# An antibody Fv against the mRNA interferase RelE/StbE

The target is the bacterial mRNA interferase RelE/StbE.

Target sequence: MPFEILYHPDVKLYDLQNIDKKTREKIKNVIEKRLRVAPQHYGKPLRKTLKGYWKLRVGDYRVVFKISGDEIWILGIIHRKDVY

Starting antibody, numbered sequentially along each chain: VH: QVQLVQSGAEVKKPGASVKVSCKASGYTFTRFVIHWVRQAPGQGLEWMGTIFPNNGIINYAQKFQGRVSMTRDTSTSTVYMELSSLRYEDTAVYYCARGNVWRLGEPIFPHNRVIGYWGQGTLVTVSS VL: QSVLTQPASVSGSPGQSITISCTGTSSNIGRYDFVSWYQQHPGKAPKLMIYEVSERPSGVSSRFSGSKSGNTASLTISGLQAEDEADYYCFSYDDNNPRVFGGGTKLTVL

Modelled complex:
Amino acid sequence: MPFEILYHPDVKLYDLQNIDKKTREKIKNVIEKRLRVAPQHYGKPLRKTLKGYWKLRVGDYRVVFKISGDEIWILGIIHRKDVY
Amino acid sequence: QVQLVQSGAEVKKPGASVKVSCKASGYTFTRFVIHWVRQAPGQGLEWMGTIFPNNGIINYAQKFQGRVSMTRDTSTSTVYMELSSLRYEDTAVYYCARGNVWRLGEPIFPHNRVIGYWGQGTLVTVSS
Amino acid sequence: QSVLTQPASVSGSPGQSITISCTGTSSNIGRYDFVSWYQQHPGKAPKLMIYEVSERPSGVSSRFSGSKSGNTASLTISGLQAEDEADYYCFSYDDNNPRVFGGGTKLTVL
């Protein structure tokens, strides 16, 4: 069945605090619609020392996550200007 | 190279406040969180709180809520921790520490929040 | 008292393997796969040895390994050397205190 979506504590503590309410709702909806049911279809795998992690683009943001059994951990929600 | 240089040792009386500084260099100051961790003599490590210099968002450990204040000055790349209403039990070495980063491939925030680079520590002694 | 429980001390002989435990609850170790381990020599700042349960930072010997089962995380040091004598702390996220250290374990190498 669908994956359980879990958020890293620091996403709530830091990442989401910098994002307006409307944009947070948009990002949350995309996560629930896409990653809950097909994380490997919508996500792009990261490589090298980041092997095992995935990214999903939502507008100007990158959602970084990992898949662990039937769970998906949201590890970061990062504005594209801050990725480098 | 990453450096976190802390202010010097302090001796304070019970009831006073202390403000410890931590000057960062060798990296983009606003991109990584800074933790404050203390260690009383002969005791273990105790996380006090974390500040994100980019926007000043802070999370304090519950134990210190109401007595601790963390601030930053982006123009000098410096964070501050102020502990008020000092008690004898607050005698400790106070560390600032930056999150670690992955260098290869893409940057990733969860890894830059692991406590990886430590300042030299600041001894604060509370005595009458 | 930390919510993460470690033995106060452990000992071993050079060349042996030892394991240091870190026991929490379903609100910390049991919930999060984000356990770290720190080594601290006397008079020095702590050094990160393990993160995310089992990952080693660059420059940390492969003699150090980490694992987790249920509410207990473990640090295993194989091929003990004199330089491994230090204090070791586990670290985890917690639902009520977002970050917590264990109480620490003194490792003595005979």

Every structure and effect on binding here comes from a prediction model, so each is presumably a reasonable guess, but none is a measurement.

## Heavy CDR3 and the target's charged residues

We begin with heavy F109Y, heavy R113W and light R99Y, and the modelled interface stays about level. Heavy Phe109 packs against the target's Ile78; tyrosine also reaches Leu46, Val64 and Val83 and hydrogen-bonds to Arg62. Meanwhile, the heavy and light arginines give up salt bridges to target Asp15 and Asp10, respectively, for aromatic packing and hydrogen bonds. Gains and losses may cancel, and the starting design remains the parent sequence.

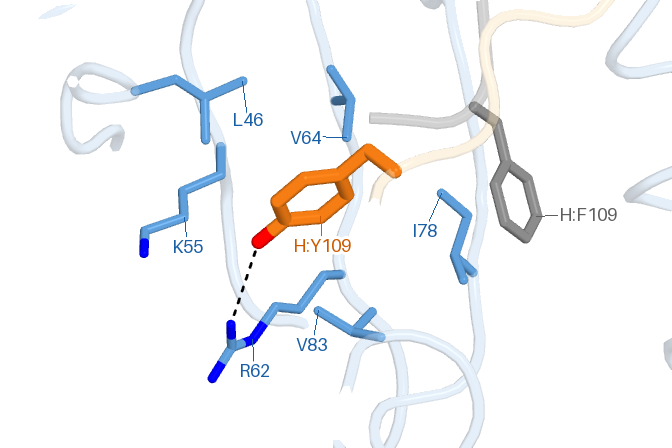
Heavy F109Y near target Leu46, Arg62, Val64, Ile78 and Val83, with the old binder laid onto the new pose, the old side chain gray, the new one orange and target residues blue. The close-ups each come from a single predicted structure, whose polar contacts are dashed; the description keeps to bonds found in a majority of the models.

With heavy P107E alone, the modelled interface improves. Proline only packs against the target's Val83. Glutamate keeps that contact and forms salt bridges with Lys55 and Arg62, positive neighbours that proline cannot pair with. Charge matching is the likely explanation, although the pose also shifts. This mutant becomes the parent sequence.

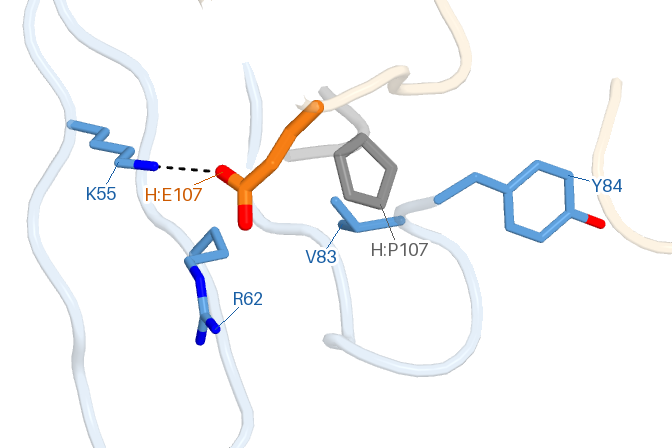
Heavy P107E beside target Lys55, Arg62 and Val83, with the old binder laid onto the new pose.

Next come heavy I108T and N112Y, which together improve the modelled interface. Threonine retains isoleucine's backbone hydrogen bond with target Tyr84 and now packs against that residue. Heavy Asn112 only grazes the target's Asp10, whereas tyrosine lies against Tyr14 and Asp15 and hydrogen-bonds to the latter. A long ring with a polar tip seems suited to this mixed aromatic and acidic patch. We cannot divide the credit, and both changes carry forward.

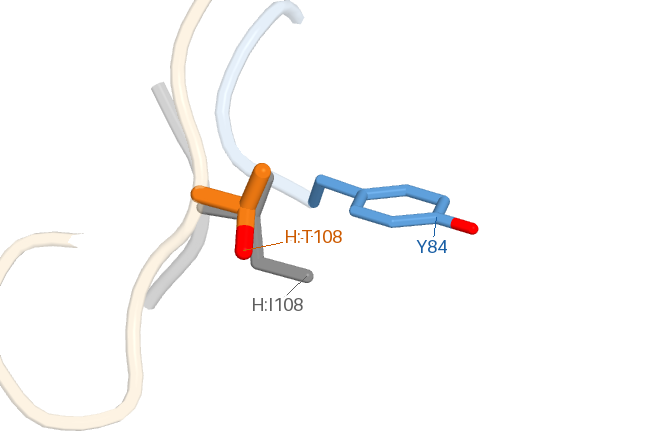
Heavy I108T next to target Tyr84.

Combine heavy T108V, heavy Y112Q and light D33N, and the modelled interface deteriorates. Valine preserves threonine's contacts with target Tyr84. Glutamine, however, finds no lasting contact where tyrosine held Tyr14 and Asp15, and neutralizing light Asp33 removes its salt bridge to target Lys66. Either loss could matter; the parent sequence stays.

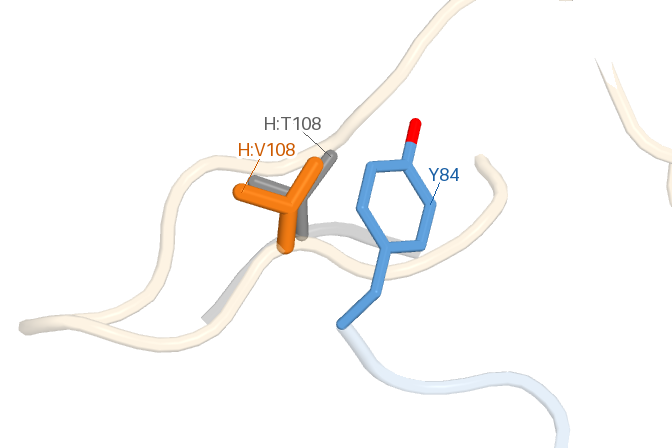
Heavy T108V next to target Tyr84.

## Around the target's Asp10 and Tyr14

The modelled interface deteriorates with heavy Y112Q, heavy R113W and light R99Y. Glutamine touches the target's Tyr14 but loses Asp15. Both arginines surrender salt bridges to target Asp10, although heavy Trp113 packs on His8, Asp10 and Leu75, and light Tyr99 hydrogen-bonds to Asp10 and Tyr14. Since these aromatics appeared earlier in a mutant that held level, suspicion falls on the glutamine. We keep the parent sequence.

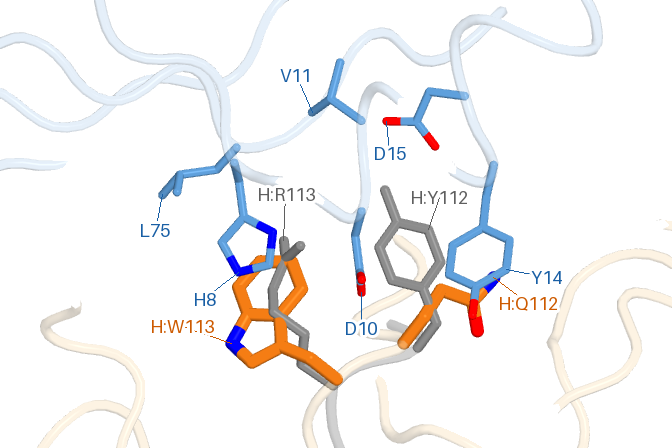
Heavy R113W and Y112Q among target His8, Asp10, Tyr14, Asp15 and Leu75.

Now take heavy F52H, heavy R113W and light R99Y: the modelled interface improves. Histidine packs on the target's Tyr14, as phenylalanine did. Tryptophan replaces arginine's polar contacts with a broad face against target His8, Asp10 and Leu75, while light Tyr99 trades a salt bridge for packing and a hydrogen bond to Asp10. That aspartate apparently does not need a positive partner. No change is isolated here, and all three enter the parent sequence, alongside heavy Tyr112.

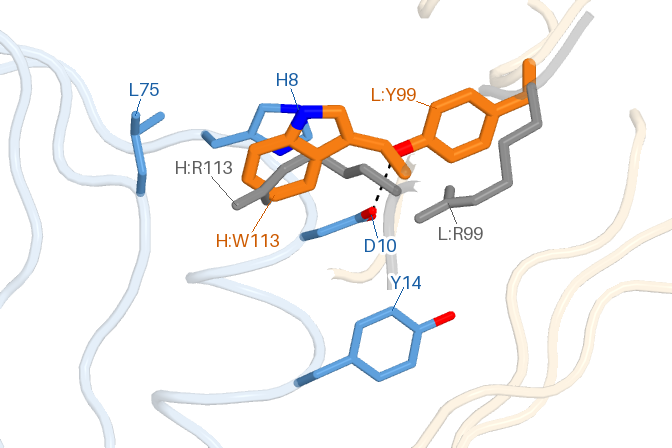
Heavy R113W and light R99Y around target His8, Asp10, Tyr14 and Leu75.

## Contacts spread across the two chains

Heavy L104E with heavy H111F leaves the modelled interface essentially unchanged. Leucine packs on the target's Leu46 and Val64; glutamate keeps Leu46, lets go of Val64 and makes a salt bridge and hydrogen bond with Arg47. Phenylalanine reaches target Tyr53, where histidine had no regular partner. But heavy Arg31 loses its salt bridge to target Asp82, so the new contacts may merely compensate. Neither change is kept.

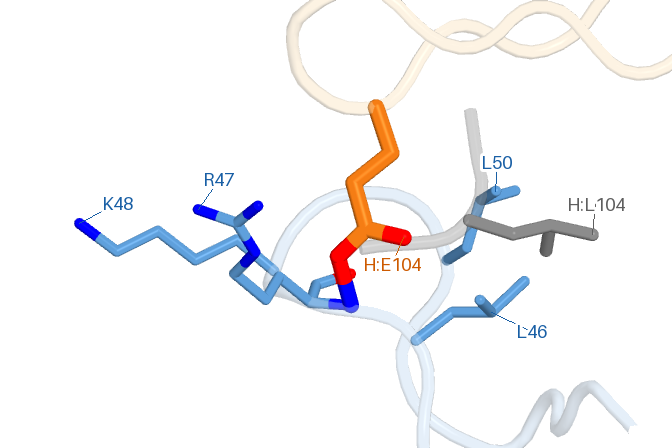
Heavy L104E near target Leu46, Arg47, Lys48 and Leu50, with the old binder laid onto the new pose.

For heavy R31Y, light Y93K and light Y99L, the modelled interface deteriorates sharply. In the parent sequence, heavy Arg31 pairs with the target's Asp82 and packs on Tyr84, light Tyr93 rests on Pro9, and light Tyr99 hydrogen-bonds to Asp10. Tyrosine cannot supply arginine's charge, nor leucine a hydroxyl. The mutant has no reliable pose, so we cannot assign blame, and we set it aside.

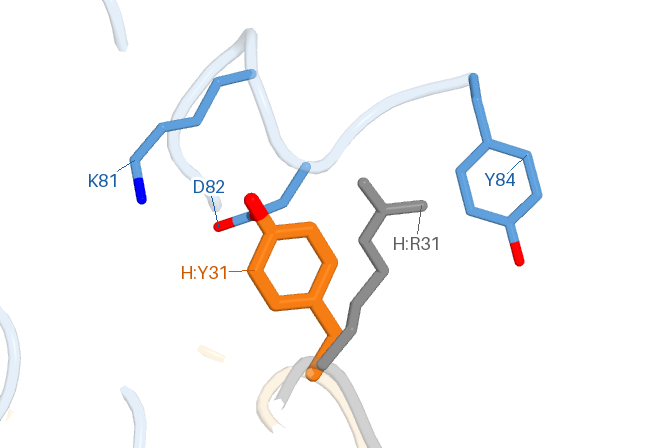
Heavy R31Y near target Lys81, Asp82 and Tyr84, with the mutant laid onto the earlier design's pose.

Here is heavy Y112Q on its own, and the modelled interface deteriorates steeply. Tyrosine packs against the target's Asp10, Tyr14 and Asp15 and hydrogen-bonds to Asp15; glutamine scarcely brushes Asp10. This isolates the position and strengthens our earlier suspicion: hydrogen-bonding ability seems insufficient without the ring's reach and surface. The tyrosine stays.

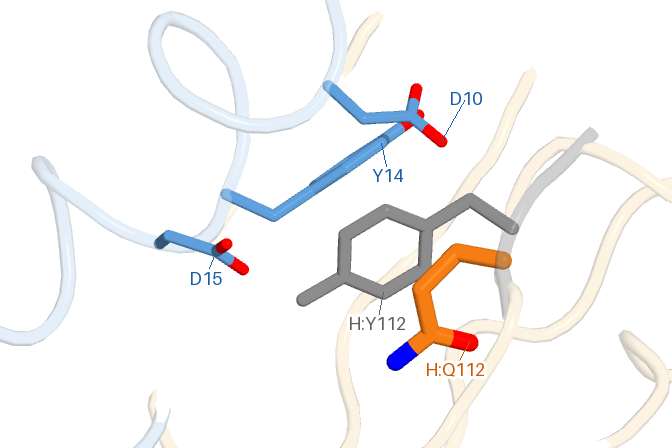
Heavy Y112Q facing target Asp10, Tyr14 and Asp15.

Pairing heavy L104M with light Y32R makes the modelled interface deteriorate. Methionine meets the target's Leu46 and Val64 just as leucine does, and arginine takes over tyrosine's packing on Trp73. The contacts do not explain the decline, though both replacements are more flexible and might cost more to hold in place. The parent sequence stands.

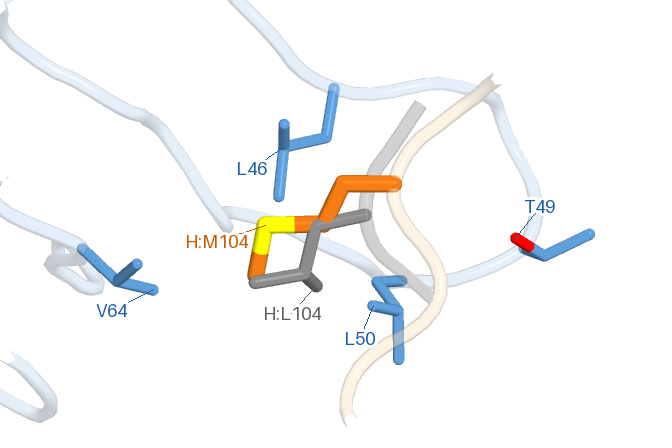
Heavy L104M near target Leu46, Thr49, Leu50 and Val64.

Light Y93F removes just a hydroxyl, and the modelled interface deteriorates. Tyrosine packs on the target's Pro9, while phenylalanine touches His8 and Asp10 as well. Elsewhere, though, heavy Arg31 loses its salt bridge to target Asp82, heavy His52 leaves Tyr14, and heavy Asn54 loses its hydrogen bond to Asn18. A subtle rearrangement may outweigh the local gain, so we retain tyrosine.

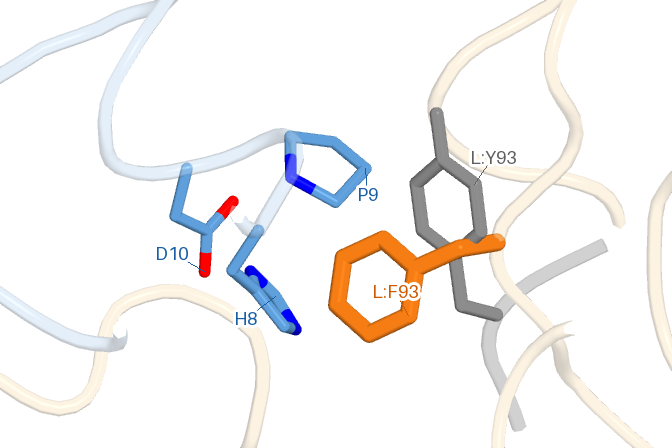
Light Y93F beside target His8, Pro9 and Asp10.

When we make light R31G and Y99H, the modelled interface deteriorates severely. Light Arg31 only skims the target's Trp73, but glycine could loosen its loop. Histidine is shorter than light Tyr99 and may fail to reproduce its packing and hydrogen bond at target Asp10. With no dependable pose for the mutant, both ideas remain conjecture, and both changes are dropped.

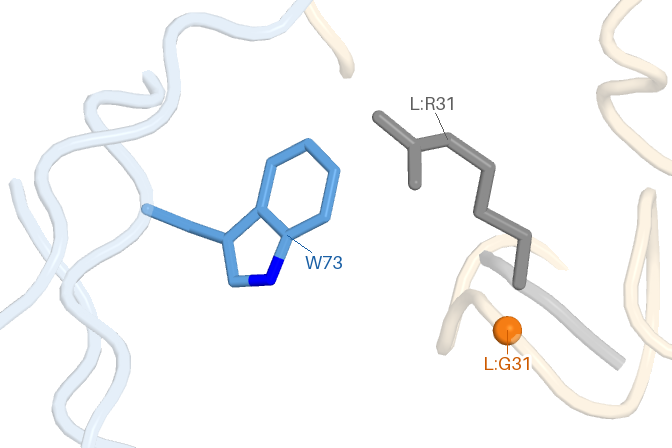
Light R31G near target Trp73, with the mutant laid onto the earlier design's pose.

## The heavy-chain loops

Heavy Y112N restores the starting residue, and the modelled interface deteriorates markedly. Like glutamine, asparagine hardly reaches the target's Asp10 and abandons Tyr14 and Asp15. Light Asp33 also loses its salt bridge to target Lys66, as it did with the lone glutamine change. Heavy Tyr112 may therefore steady the interface beyond its own patch, and it remains.

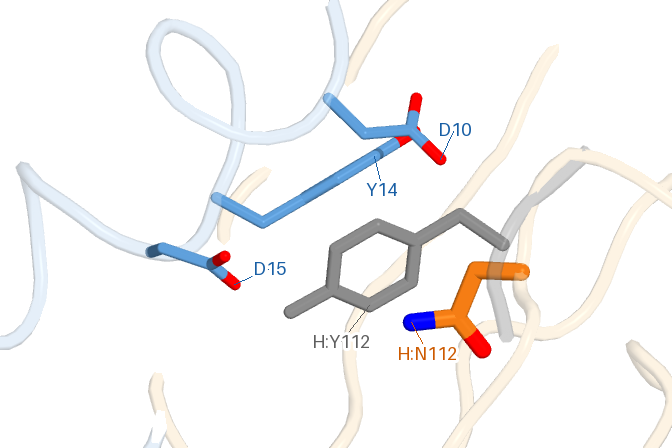
Heavy Y112N facing target Asp10, Tyr14 and Asp15.

A large deterioration of the modelled interface follows heavy N55D, L104R and G105L. In the parent sequence, heavy Asn55 hydrogen-bonds to the target's Asn18, heavy Leu104 covers Leu46 and Val64, and heavy Gly105 sits at the fringe of Leu46 and Thr49. Charge on a hydrophobic patch, or bulk in place of glycine, could be disruptive. No trustworthy pose emerges to test this, and we discard the mutant.

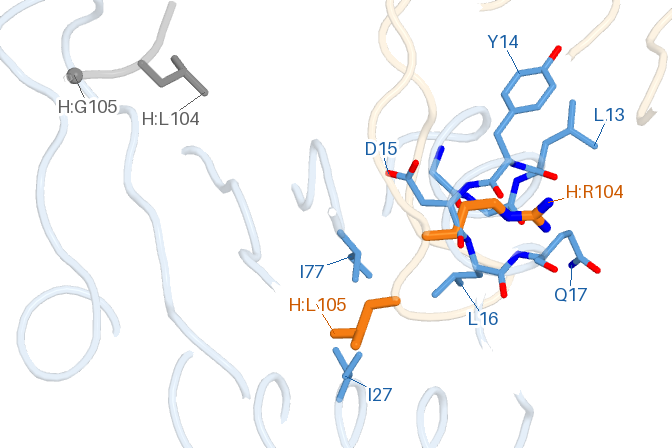
Heavy L104R and G105L, with the mutant laid onto the earlier design's pose and target residues including Val11 through Gln17, Ile27 and Ile77 drawn.

With heavy H52N, E107D and F109I, the modelled interface deteriorates. Asparagine loses histidine's packing on the target's Tyr14. Aspartate preserves glutamate's salt bridges to target Lys55 and Arg62, while isoleucine keeps Val64 and Ile78 but loses phenylalanine's contacts with Arg62 and Val83. The missing rings are plausible causes, though the pose also moves. We stay with the parent sequence.

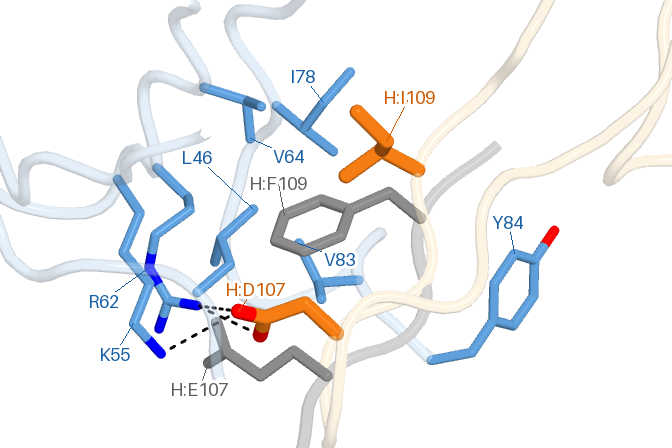
Heavy E107D and F109I among target Lys55, Arg62, Val64, Ile78 and Val83.

## Around the target's His8 and Leu75

Reverting two positions with heavy T108I and W113R makes the modelled interface deteriorate. Isoleucine keeps threonine's contacts with target Tyr84. Arginine gains a hydrogen bond to the target's His8 and a salt bridge to Asp10, but gives up tryptophan's packing on Asp10 and Leu75. This suggests that covering the patch matters more than pairing its charge, although the isoleucine may contribute. Neither reversion is kept.

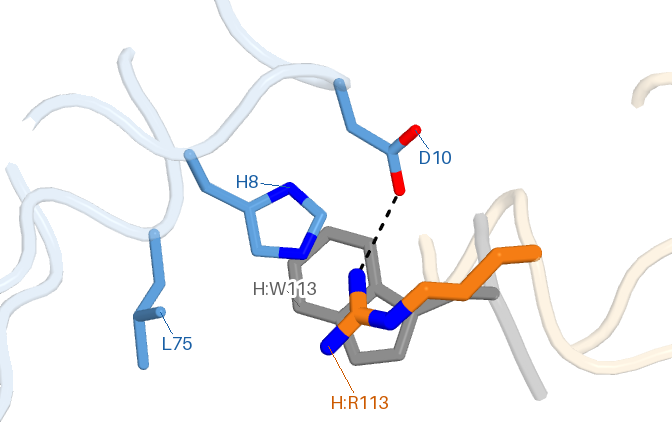
Heavy W113R beside target His8, Asp10 and Leu75.

Under the single change light F34S, the modelled interface deteriorates greatly. Phenylalanine spans the target's His8, Trp73 and Leu75; serine only just reaches His8. Heavy Trp113 also loses its packing on target Asp10 and Leu75, suggesting that the two aromatic residues support each other across the chains. We keep phenylalanine.

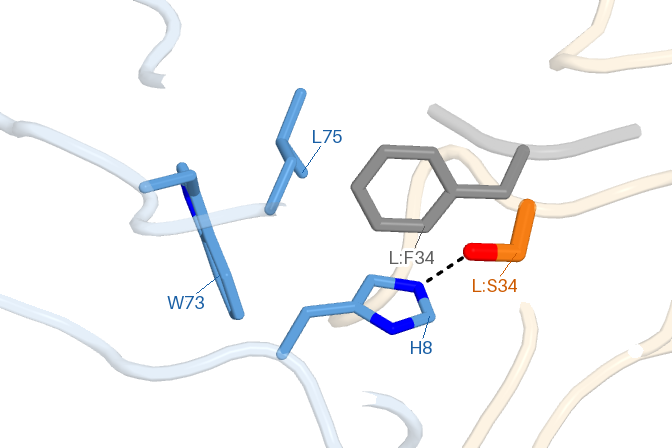
Light F34S facing target His8, Trp73 and Leu75.

## What this target wants

The best design overall carries heavy F52H, P107E, I108T, N112Y and R113W, plus light R99Y. Its modelled interface improves greatly over the start, although the prediction of that interface is only moderately confident.

Its sequence is: VH: QVQLVQSGAEVKKPGASVKVSCKASGYTFTRFVIHWVRQAPGQGLEWMGTIHPNNGIINYAQKFQGRVSMTRDTSTSTVYMELSSLRYEDTAVYYCARGNVWRLGEETFPHYWVIGYWGQGTLVTVSS VL: QSVLTQPASVSGSPGQSITISCTGTSSNIGRYDFVSWYQQHPGKAPKLMIYEVSERPSGVSSRFSGSKSGNTASLTISGLQAEDEADYYCFSYDDNNPYVFGGGTKLTVL

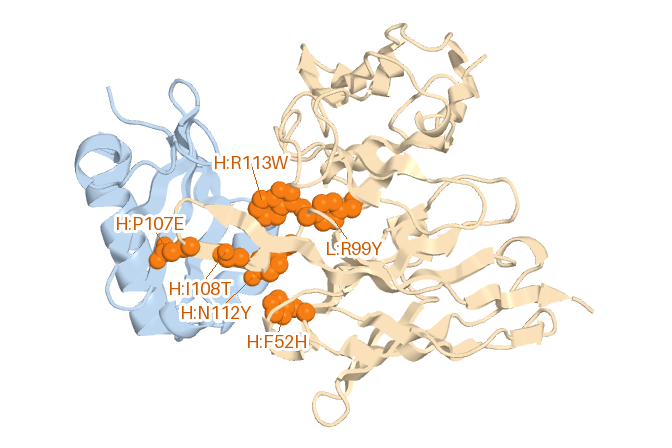
The whole final complex, with the target pale blue, the binder pale orange and side chains that differ from the start shown as orange spheres.

The predictions favor aromatic coverage combined with well-placed charge. Single changes give the clearest guidance: tyrosine at heavy 112 against target Tyr14 and Asp15, phenylalanine at light 34 over His8, Trp73 and Leu75, glutamate at heavy 107 facing Lys55 and Arg62, and tyrosine rather than phenylalanine at light 93, beside Pro9.

Less directly, combined changes favor heavy Trp113 and light Tyr99 around target Asp10, and rings at heavy 52 and 109 against Tyr14 and the Val64 and Ile78 patch. They also support keeping heavy Thr108 beside target Tyr84, heavy Arg31 opposite Asp82 and light Asp33 opposite Lys66.

Above all, the predictions argue against replacing heavy Tyr112 or light Phe34 with smaller polar residues. They also caution against chasing salt bridges for their own sake: a new charge pair helps the modelled interface at heavy 107, where the existing packing survives, but around Asp10 the favored design presents aromatic rings.